# Mutating a minibinder against a Bacillus LXG protein

The target is an LXG domain-containing protein from the Bacillus cereus group.

Target sequence: MAGINLNGFKKFLEPYDKIQKEHKQFINKLYLSDYTFKGDCGEMDRSDLWEGMERANDLYNQINALIPLIEGGFTIVETKNQEDYENKLRNLKEFKEDVVEGYEKCKRLFDPTDLERKTMSSFNVD

Starting binder sequence: SMTLRELVFEVYKQFGEEAVEEILREAGPSEENVEKIIRVLRRLAANEEEGDEEEKERLFEELKEAIKESFDNLDNAFEFIRLLINVVEQ

Folding the sequences together gives this model.
């Protein structure tokens, strides 16, 4: 209890867990619909599309924060299956591409005004 | 920084064998793998009384391999680590 330093484990696990939980939700919603964020093929309003773009930006930032941790620090975990680590990394990079594609789809359907584009330029995913 | 085998042994020493067994069973290793890990932990605990550093190193390597055998994918290993953290932080 006292004297056990958990920081190395927590710094790695917290972002990993968040991304894994949100990955399935985002892909399911985006993949199941060409035109809707909700995945039931209903028409998404502009508020729903904006939320999709914000969520894509948040996921993009989280994935970018996690990739260097995976590349730099597996000795703590005591699993030295290099192939499994490389596959996890490849899957995250592929998920990042899916997030960018999802953002661009939402943006296209949102059809932003010049003023809205100015706001959107602050998104790292844009 | 602390490795997983070191964390497991610290939890064993501070919280007891039953706590580690419960965590392992919840995390999904087979009963065979649980028993193997516990046998190594018992030997590590006994060896602390003897003070044999060469045997300690050998047993820690055996513990590392037993843990790796029990968790052949990252998701299961991460769940095990989370359960260990929960016990330490209660």

However plausible they seem, the structures and binding effects described here are computed predictions, and none has been measured.

## 1. Lys68 to Gln

Q: How does changing Lys68 to Gln, in the binder's fourth helix, affect affinity for the target?

A: It probably raises it greatly. The lysine lies against target Glu78, Thr79 and Lys80. Glutamine still touches Lys80 and adds a hydrogen bond to the Glu78 backbone. That bond, and the removal of a positive charge beside a target lysine, may explain the gain. This mutant becomes the reference, the design on which further mutations are made and judged.

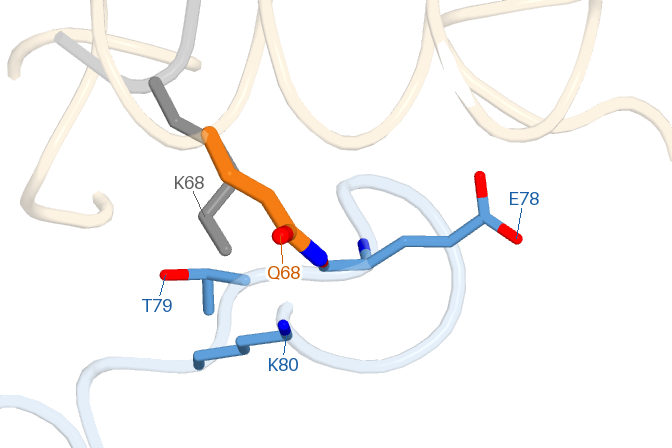
Binder Lys68 to Gln, with the old side chain in gray, the new one in orange, and target Glu78, Thr79 and Lys80 in blue. Only one of the repeated predictions is pictured each time, with dashes for its possible hydrogen bonds; the description keeps to bonds found in a majority of the models.

## 2. Leu74 to Pro

Q: Is Leu74 to Pro, in the binder's fifth helix, predicted to strengthen or weaken binding?

A: It is predicted to weaken it severely. Leucine contacts target Phe74, Val77 and Lys88, and its backbone hydrogen-bonds to Asp84. The mutant cannot be placed reliably on the target. Proline has no backbone NH and a shorter reach, so it may sacrifice both the bond and the packing.

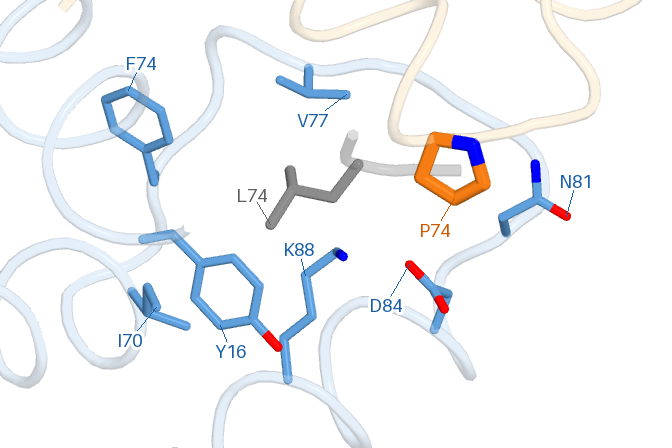
Binder Leu74 to Pro, among target Phe74, Val77, Asp84 and Lys88.

## 3. Leu7 to Arg and Glu10 to Tyr

Q: Do Leu7 to Arg and Glu10 to Tyr, both in the binder's first helix, help or hurt?

A: They hurt predicted binding badly. In the reference, Leu7 rests on target Phe9 and Glu10 on target Ile4, but the mutant yields no dependable complex. A charged arginine may suit the Phe9 surface poorly, although either mutation could be responsible.

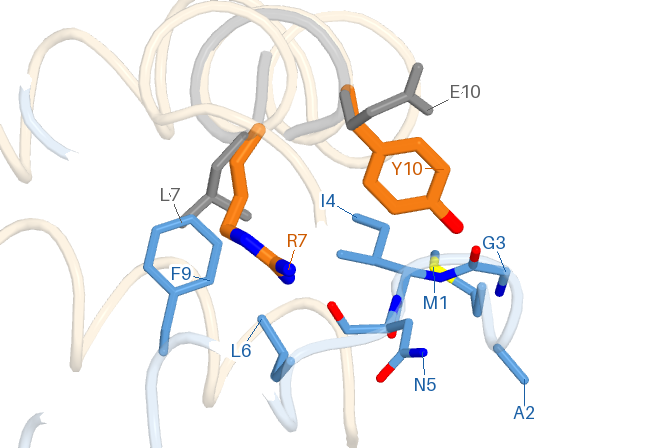
Binder Leu7 to Arg and Glu10 to Tyr, overlaid on the reference pose near target Ile4, Leu6 and Phe9.

## 4. Asp75 to Leu

Q: What does Asp75 to Leu, in the binder's fifth helix, do to affinity?

A: It probably lowers it sharply. Aspartate forms a hydrogen bond with target Tyr16 and a salt bridge with Lys88. Leucine can make neither, and settles against target Tyr16 and Asn28. Neighboring binder Leu74 also loses its hold on target Asp84 and Lys88. New contacts elsewhere, including a hydrogen bond from binder Glu79 to target Tyr16, apparently fail to compensate.

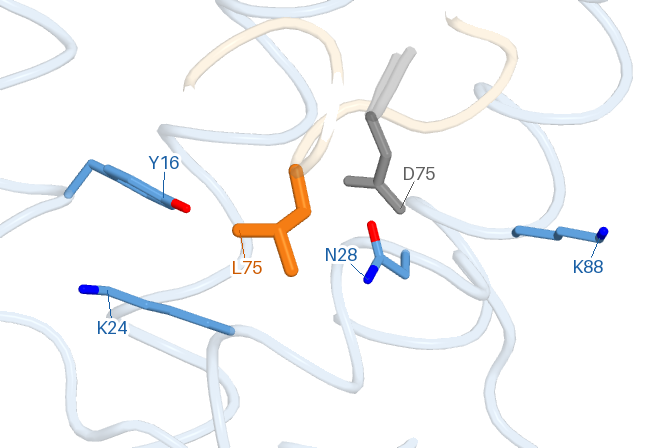
Binder Asp75 to Leu, with target Tyr16, Lys24, Asn28 and Lys88.

## 5. Phe78 to Glu

Q: Is Phe78 to Glu, in the binder's fifth helix, expected to tighten or loosen binding?

A: It is expected to loosen it. The ring sits among target Phe12, Leu13, Tyr16 and Val77. Glutamate keeps only the Phe12 and Leu13 contacts and brings its charge near target Asp17. It gains a salt bridge to target Lys88, seemingly too little to replace an aromatic ring in this hydrophobic patch.

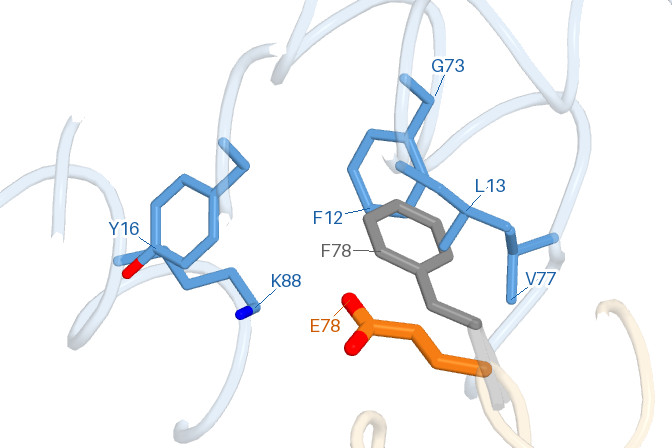
Binder Phe78 to Glu, with target Phe12, Leu13, Tyr16, Val77 and Lys88.

## 6. Ile85 to Phe

Q: Does Ile85 to Phe, farther along the binder's fifth helix, help or hurt?

A: It is predicted to hurt a great deal. Isoleucine leans on target Leu6, whereas the mutant has no clear docking position. Both side chains are hydrophobic, so the larger, rigid ring may simply be the wrong shape for the space.

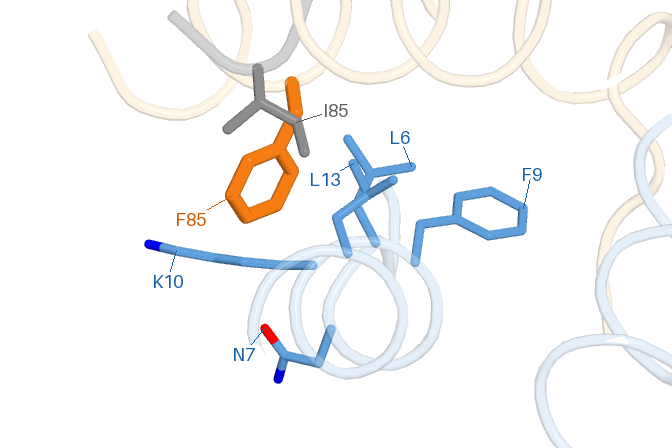
Binder Ile85 to Phe, near target Leu6, Phe9, Lys10 and Leu13.

## 7. Arg5 to Val and Leu74 to Asn

Q: How do Arg5 to Val and Leu74 to Asn, in the binder's first and fifth helices, change affinity?

A: They probably reduce it greatly. In the reference, Arg5 forms a salt bridge with target Glu78, and Leu74 meets target Phe74, Val77 and Lys88. The mutant's placement is uncertain. Valine removes a charge and asparagine puts a polar group on a largely nonpolar surface, but their effects cannot be separated.

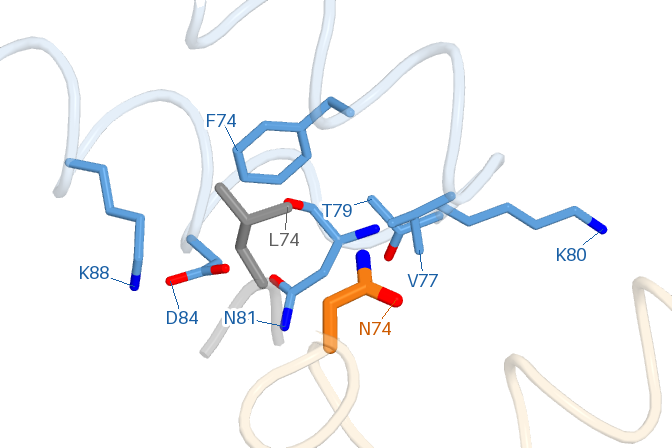
Binder Leu74 to Asn, overlaid on the reference pose near target Phe74, Val77, Asp84 and Lys88.

## 8. Leu74 to Ile

Q: Is the binder's Leu74 to Ile mutation predicted to strengthen or weaken binding?

A: It is predicted to strengthen it. The backbone hydrogen bond to target Asp84 and the contact with Lys88 survive, while other packing shifts from target Phe74 and Val77 to Thr79, Asp84 and Tyr85. Isoleucine is similarly hydrophobic but branches closer to the backbone, which may fit this site better. This mutant becomes the reference.

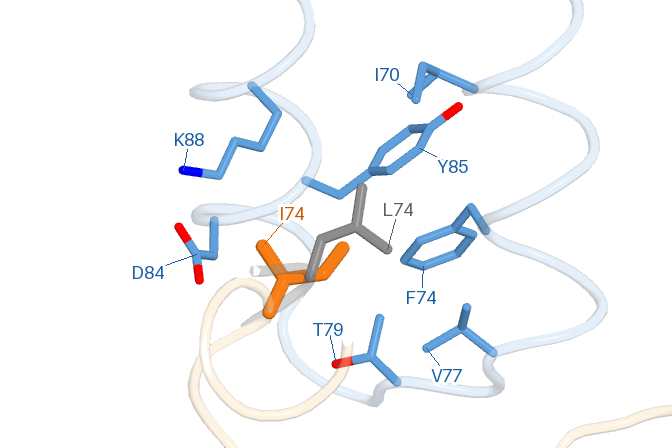
Binder Leu74 to Ile, among target Phe74, Val77, Thr79, Asp84, Tyr85 and Lys88.

## 9. Ile85 to Met

Q: Does Ile85 to Met, in the fifth helix, help or hurt the binder?

A: It hurts predicted binding. Both side chains touch target Leu6 and Lys10, so the local contacts do not explain the drop. Farther away, binder Leu4 loses target Phe9 and binder Leu7 loses target Leu6, suggesting that the longer methionine may alter how the binder sits.

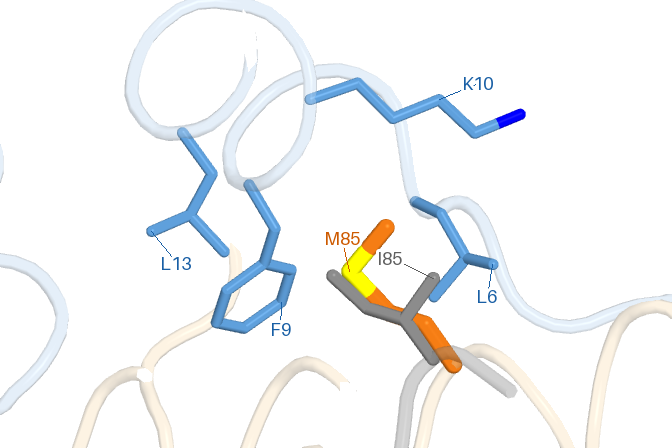
Binder Ile85 to Met, beside target Leu6, Phe9, Lys10 and Leu13.

## 10. Ala77 to Asn and Glu89 to Arg

Q: What happens to affinity with Ala77 to Asn and Glu89 to Arg, both in the binder's fifth helix?

A: It probably falls steeply. Ala77 only grazes target Val77, while Glu89 touches target Leu6 and pairs with Lys10. No trustworthy complex emerges for the mutant. Arginine could repel that lysine, and asparagine may be too polar beside the valine, but neither is tested alone.

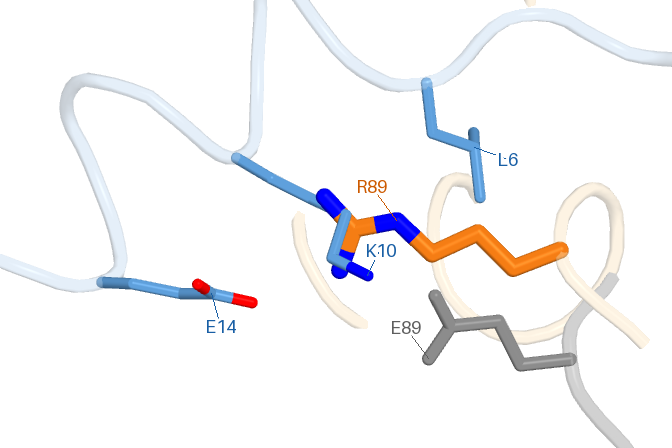
Binder Glu89 to Arg, overlaid on the reference pose near target Leu6, Lys10 and Glu14.

## 11. Phe78 to Gln

Q: Is the binder's Phe78 to Gln mutation expected to strengthen or weaken binding?

A: It is expected to weaken it greatly. Glutamine still reaches target Phe12 and Leu13 but loses the ring's contact with Tyr16. Since both neutral glutamine and charged glutamate do worse than phenylalanine, the likely common problem is the loss of a broad hydrophobic surface.

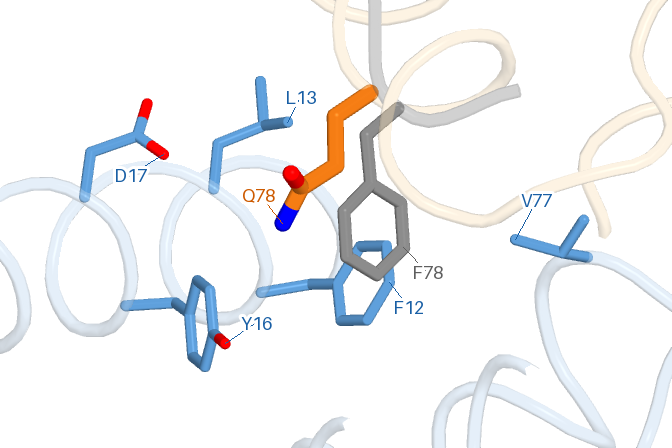
Binder Phe78 to Gln, with target Phe12, Leu13, Tyr16, Asp17 and Val77.

## 12. Gln68 to Glu

Q: Does Gln68 to Glu, in the binder's fourth helix, help or hurt?

A: It hurts modelled binding severely. Glutamine hydrogen-bonds to the backbone of target Glu78 and touches Lys80, while the mutant finds no convincing position. Glutamate has nearly the same shape, but its side chain cannot donate a hydrogen bond, and its charge may repel target Glu78.

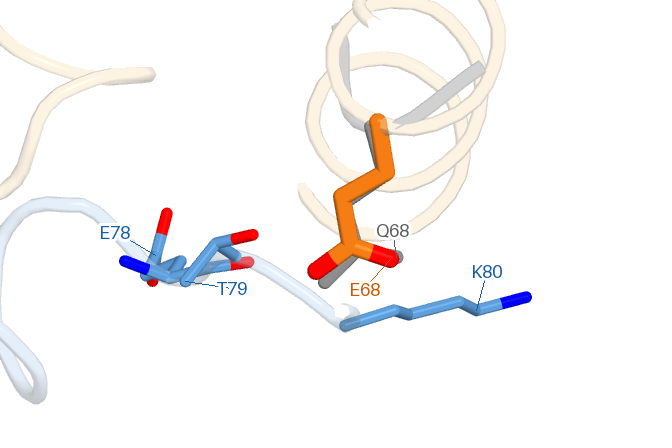
Binder Gln68 to Glu, overlaid on the reference pose near target Glu78, Thr79 and Lys80.

## 13. Ala77 to Leu and Val88 to Ala

Q: How do Ala77 to Leu and Val88 to Ala, both in the binder's fifth helix, change affinity?

A: They probably raise it. Leu77 packs against target Val77, which alanine scarcely reaches. Ala88 keeps contact with target Leu6 but gives up Ile4, and binder Phe78 gains target Tyr85. Fuller hydrophobic packing around position 77 is a plausible cause, though the credit belongs to the pair. Both mutations enter the reference.

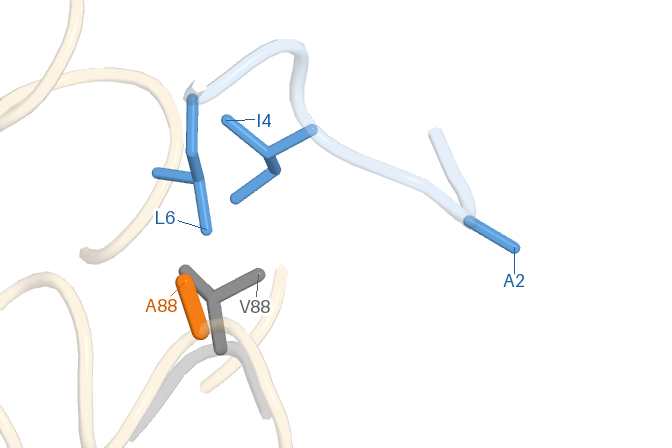
Binder Val88 to Ala, near target Ala2, Ile4 and Leu6.

## 14. Arg5 to Tyr

Q: Is Arg5 to Tyr, in the binder's first helix, predicted to tighten or loosen binding?

A: It is predicted to loosen it greatly. Arginine holds target Glu78 through packing, a salt bridge and a backbone hydrogen bond. Tyrosine retains only the packing and bonds instead to the backbone of target Val77. Binder Lys64 picks up a salt bridge to target Glu78, but this seems a poor substitute.

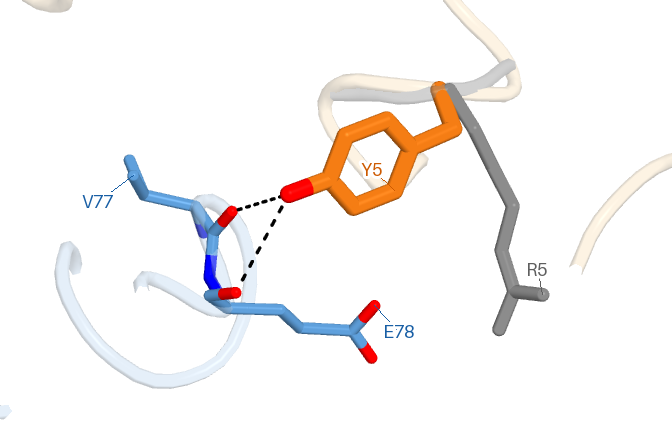
Binder Arg5 to Tyr, beside target Val77 and Glu78.

## 15. Arg82 to Val

Q: Does Arg82 to Val, in the binder's fifth helix, help or hurt?

A: It is expected to hurt badly. Arginine lies along target Leu13 and forms a salt bridge with Asp17. With valine, the bound arrangement is unresolved. This short, uncharged side chain cannot pair with the aspartate, which probably contributes to the loss.

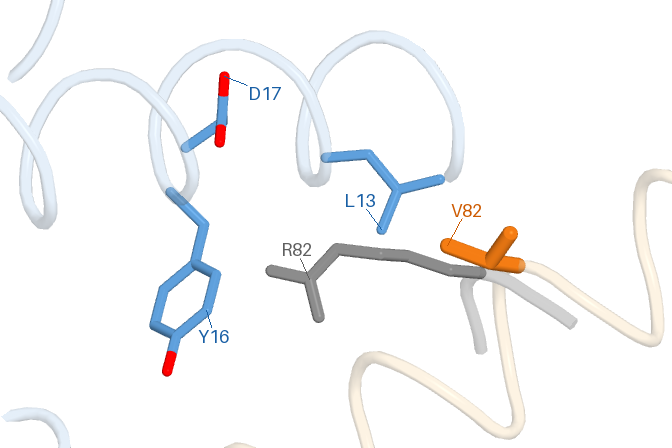
Binder Arg82 to Val, with target Leu13, Tyr16 and Asp17.

## 16. Leu4 to Phe and Phe78 to Gln

Q: What do Leu4 to Phe and Phe78 to Gln, in the binder's first and fifth helices, do to affinity?

A: They probably lower it drastically. In the reference, Leu4 touches target Phe9 and Val77, and Phe78 meets target Phe12, Leu13, Tyr16 and Tyr85. The mutant gives no reliable complex. Phe78 to Gln is already damaging alone in mutant 11, so the effect of enlarging position 4 remains unknown.

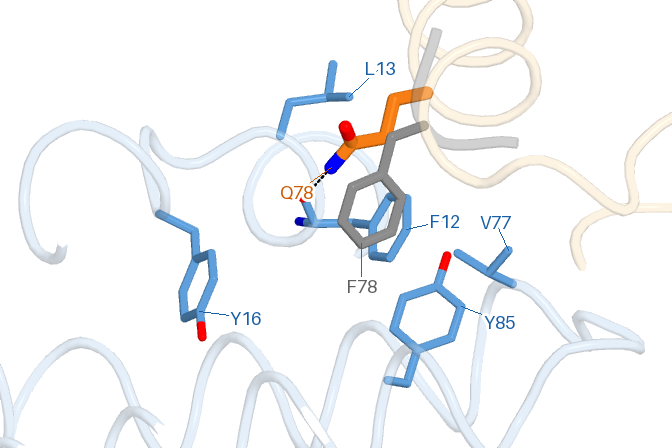
Binder Phe78 to Gln, among target Phe12, Leu13, Tyr16, Val77 and Tyr85.

## 17. Leu4 to Val and Arg82 to Ile

Q: Is a binder carrying Leu4 to Val and Arg82 to Ile predicted to bind more or less strongly?

A: It is predicted to bind much less strongly. Val4 preserves leucine's contacts with target Phe9 and Val77, along with the backbone hydrogen bond to Ile76. Ile82 loses the salt bridge to target Asp17 and only brushes Leu13. Together with mutant 15, this points toward the missing arginine, although Val4 may also contribute.

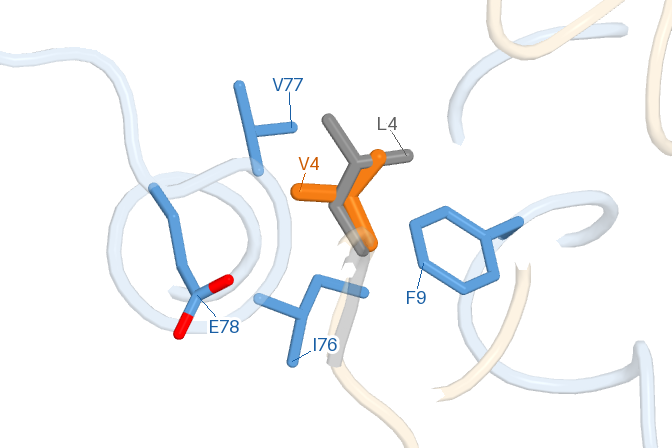
Binder Leu4 to Val, with target Phe9, Ile76, Val77 and Glu78.

## 18. Lys64 to Met and Glu89 to Arg

Q: Do Lys64 to Met and Glu89 to Arg, in the binder's fourth and fifth helices, help or hurt?

A: They hurt computed binding greatly. Lys64 rests against target Glu78, and Glu89 pairs with target Lys10 despite lying near Glu14. The mutant cannot be positioned with confidence. Both mutants carrying Arg89 fare poorly, which casts suspicion on the charge reversal without isolating it.

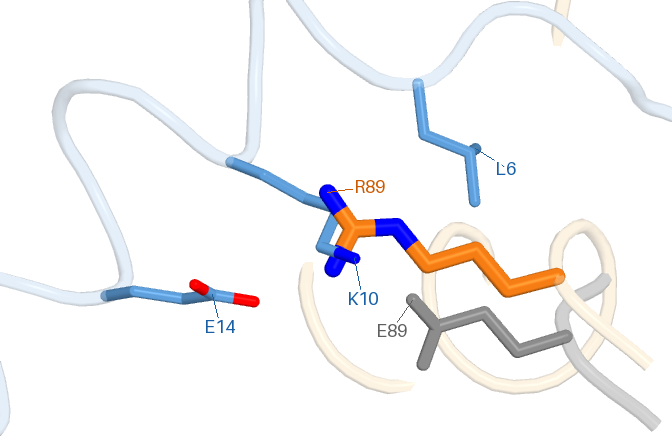
Binder Glu89 to Arg, superimposed on the reference pose with target Leu6, Lys10 and Glu14.

## 19. Gln68 to Lys

Q: How does Gln68 to Lys, which restores the binder's starting residue, change affinity?

A: It probably lowers it. Lysine again lies against target Glu78, Thr79 and Lys80, without glutamine's hydrogen bond to the Glu78 backbone. A new salt bridge between binder Asp72 and target Lys80 apparently does not make up for it. The result agrees with mutant 1, and glutamine stays.

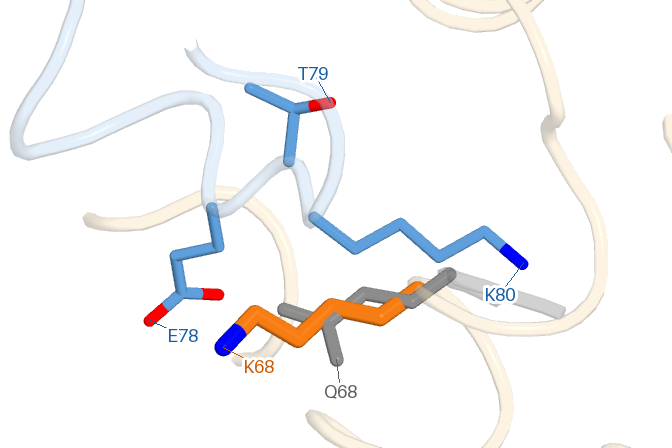
Binder Gln68 to Lys, beside target Glu78, Thr79 and Lys80.

## The best design and what the target favors

The best predicted binder is mutant 13, a large improvement on the start. It carries Lys68 to Gln, Leu74 to Ile, Ala77 to Leu and Val88 to Ala.

Final binder sequence: SMTLRELVFEVYKQFGEEAVEEILREAGPSEENVEKIIRVLRRLAANEEEGDEEEKERLFEELKEAIQESFDNIDNLFEFIRLLINVAEQ

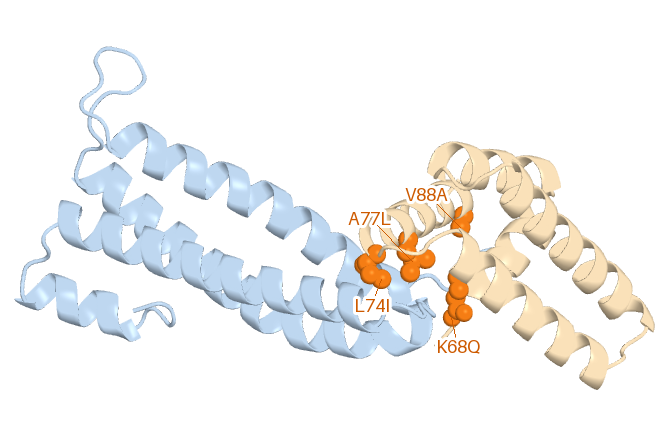
The final complex, with the target in pale blue, the binder in pale orange, and side chains that differ from the start as orange spheres.

The predictions favor a well-fitted hydrophobic face on the binder's fifth helix. They prefer phenylalanine at position 78, against target Phe12, Leu13, Tyr16 and Tyr85. Isoleucine suits position 74, whose backbone bonds to target Asp84, and position 85, beside target Leu6. Binder Leu77 and Ala88 are favored as a pair. In the first helix, Leu4 and Leu7 cover target Phe9, though neither is tested alone.

Around that face, the predictions favor matched polar partners: binder Arg5 with target Glu78, binder Asp75 with target Lys88, binder Arg82 with target Asp17 and, less certainly, binder Glu89 with target Lys10. Binder position 68 does best with a neutral amide that bonds to the backbone of target Glu78.

They argue against removing those salt bridges, and against giving the binder a charge at 68, proline at 74, a polar side chain at 78, or a longer or bulkier one at 85.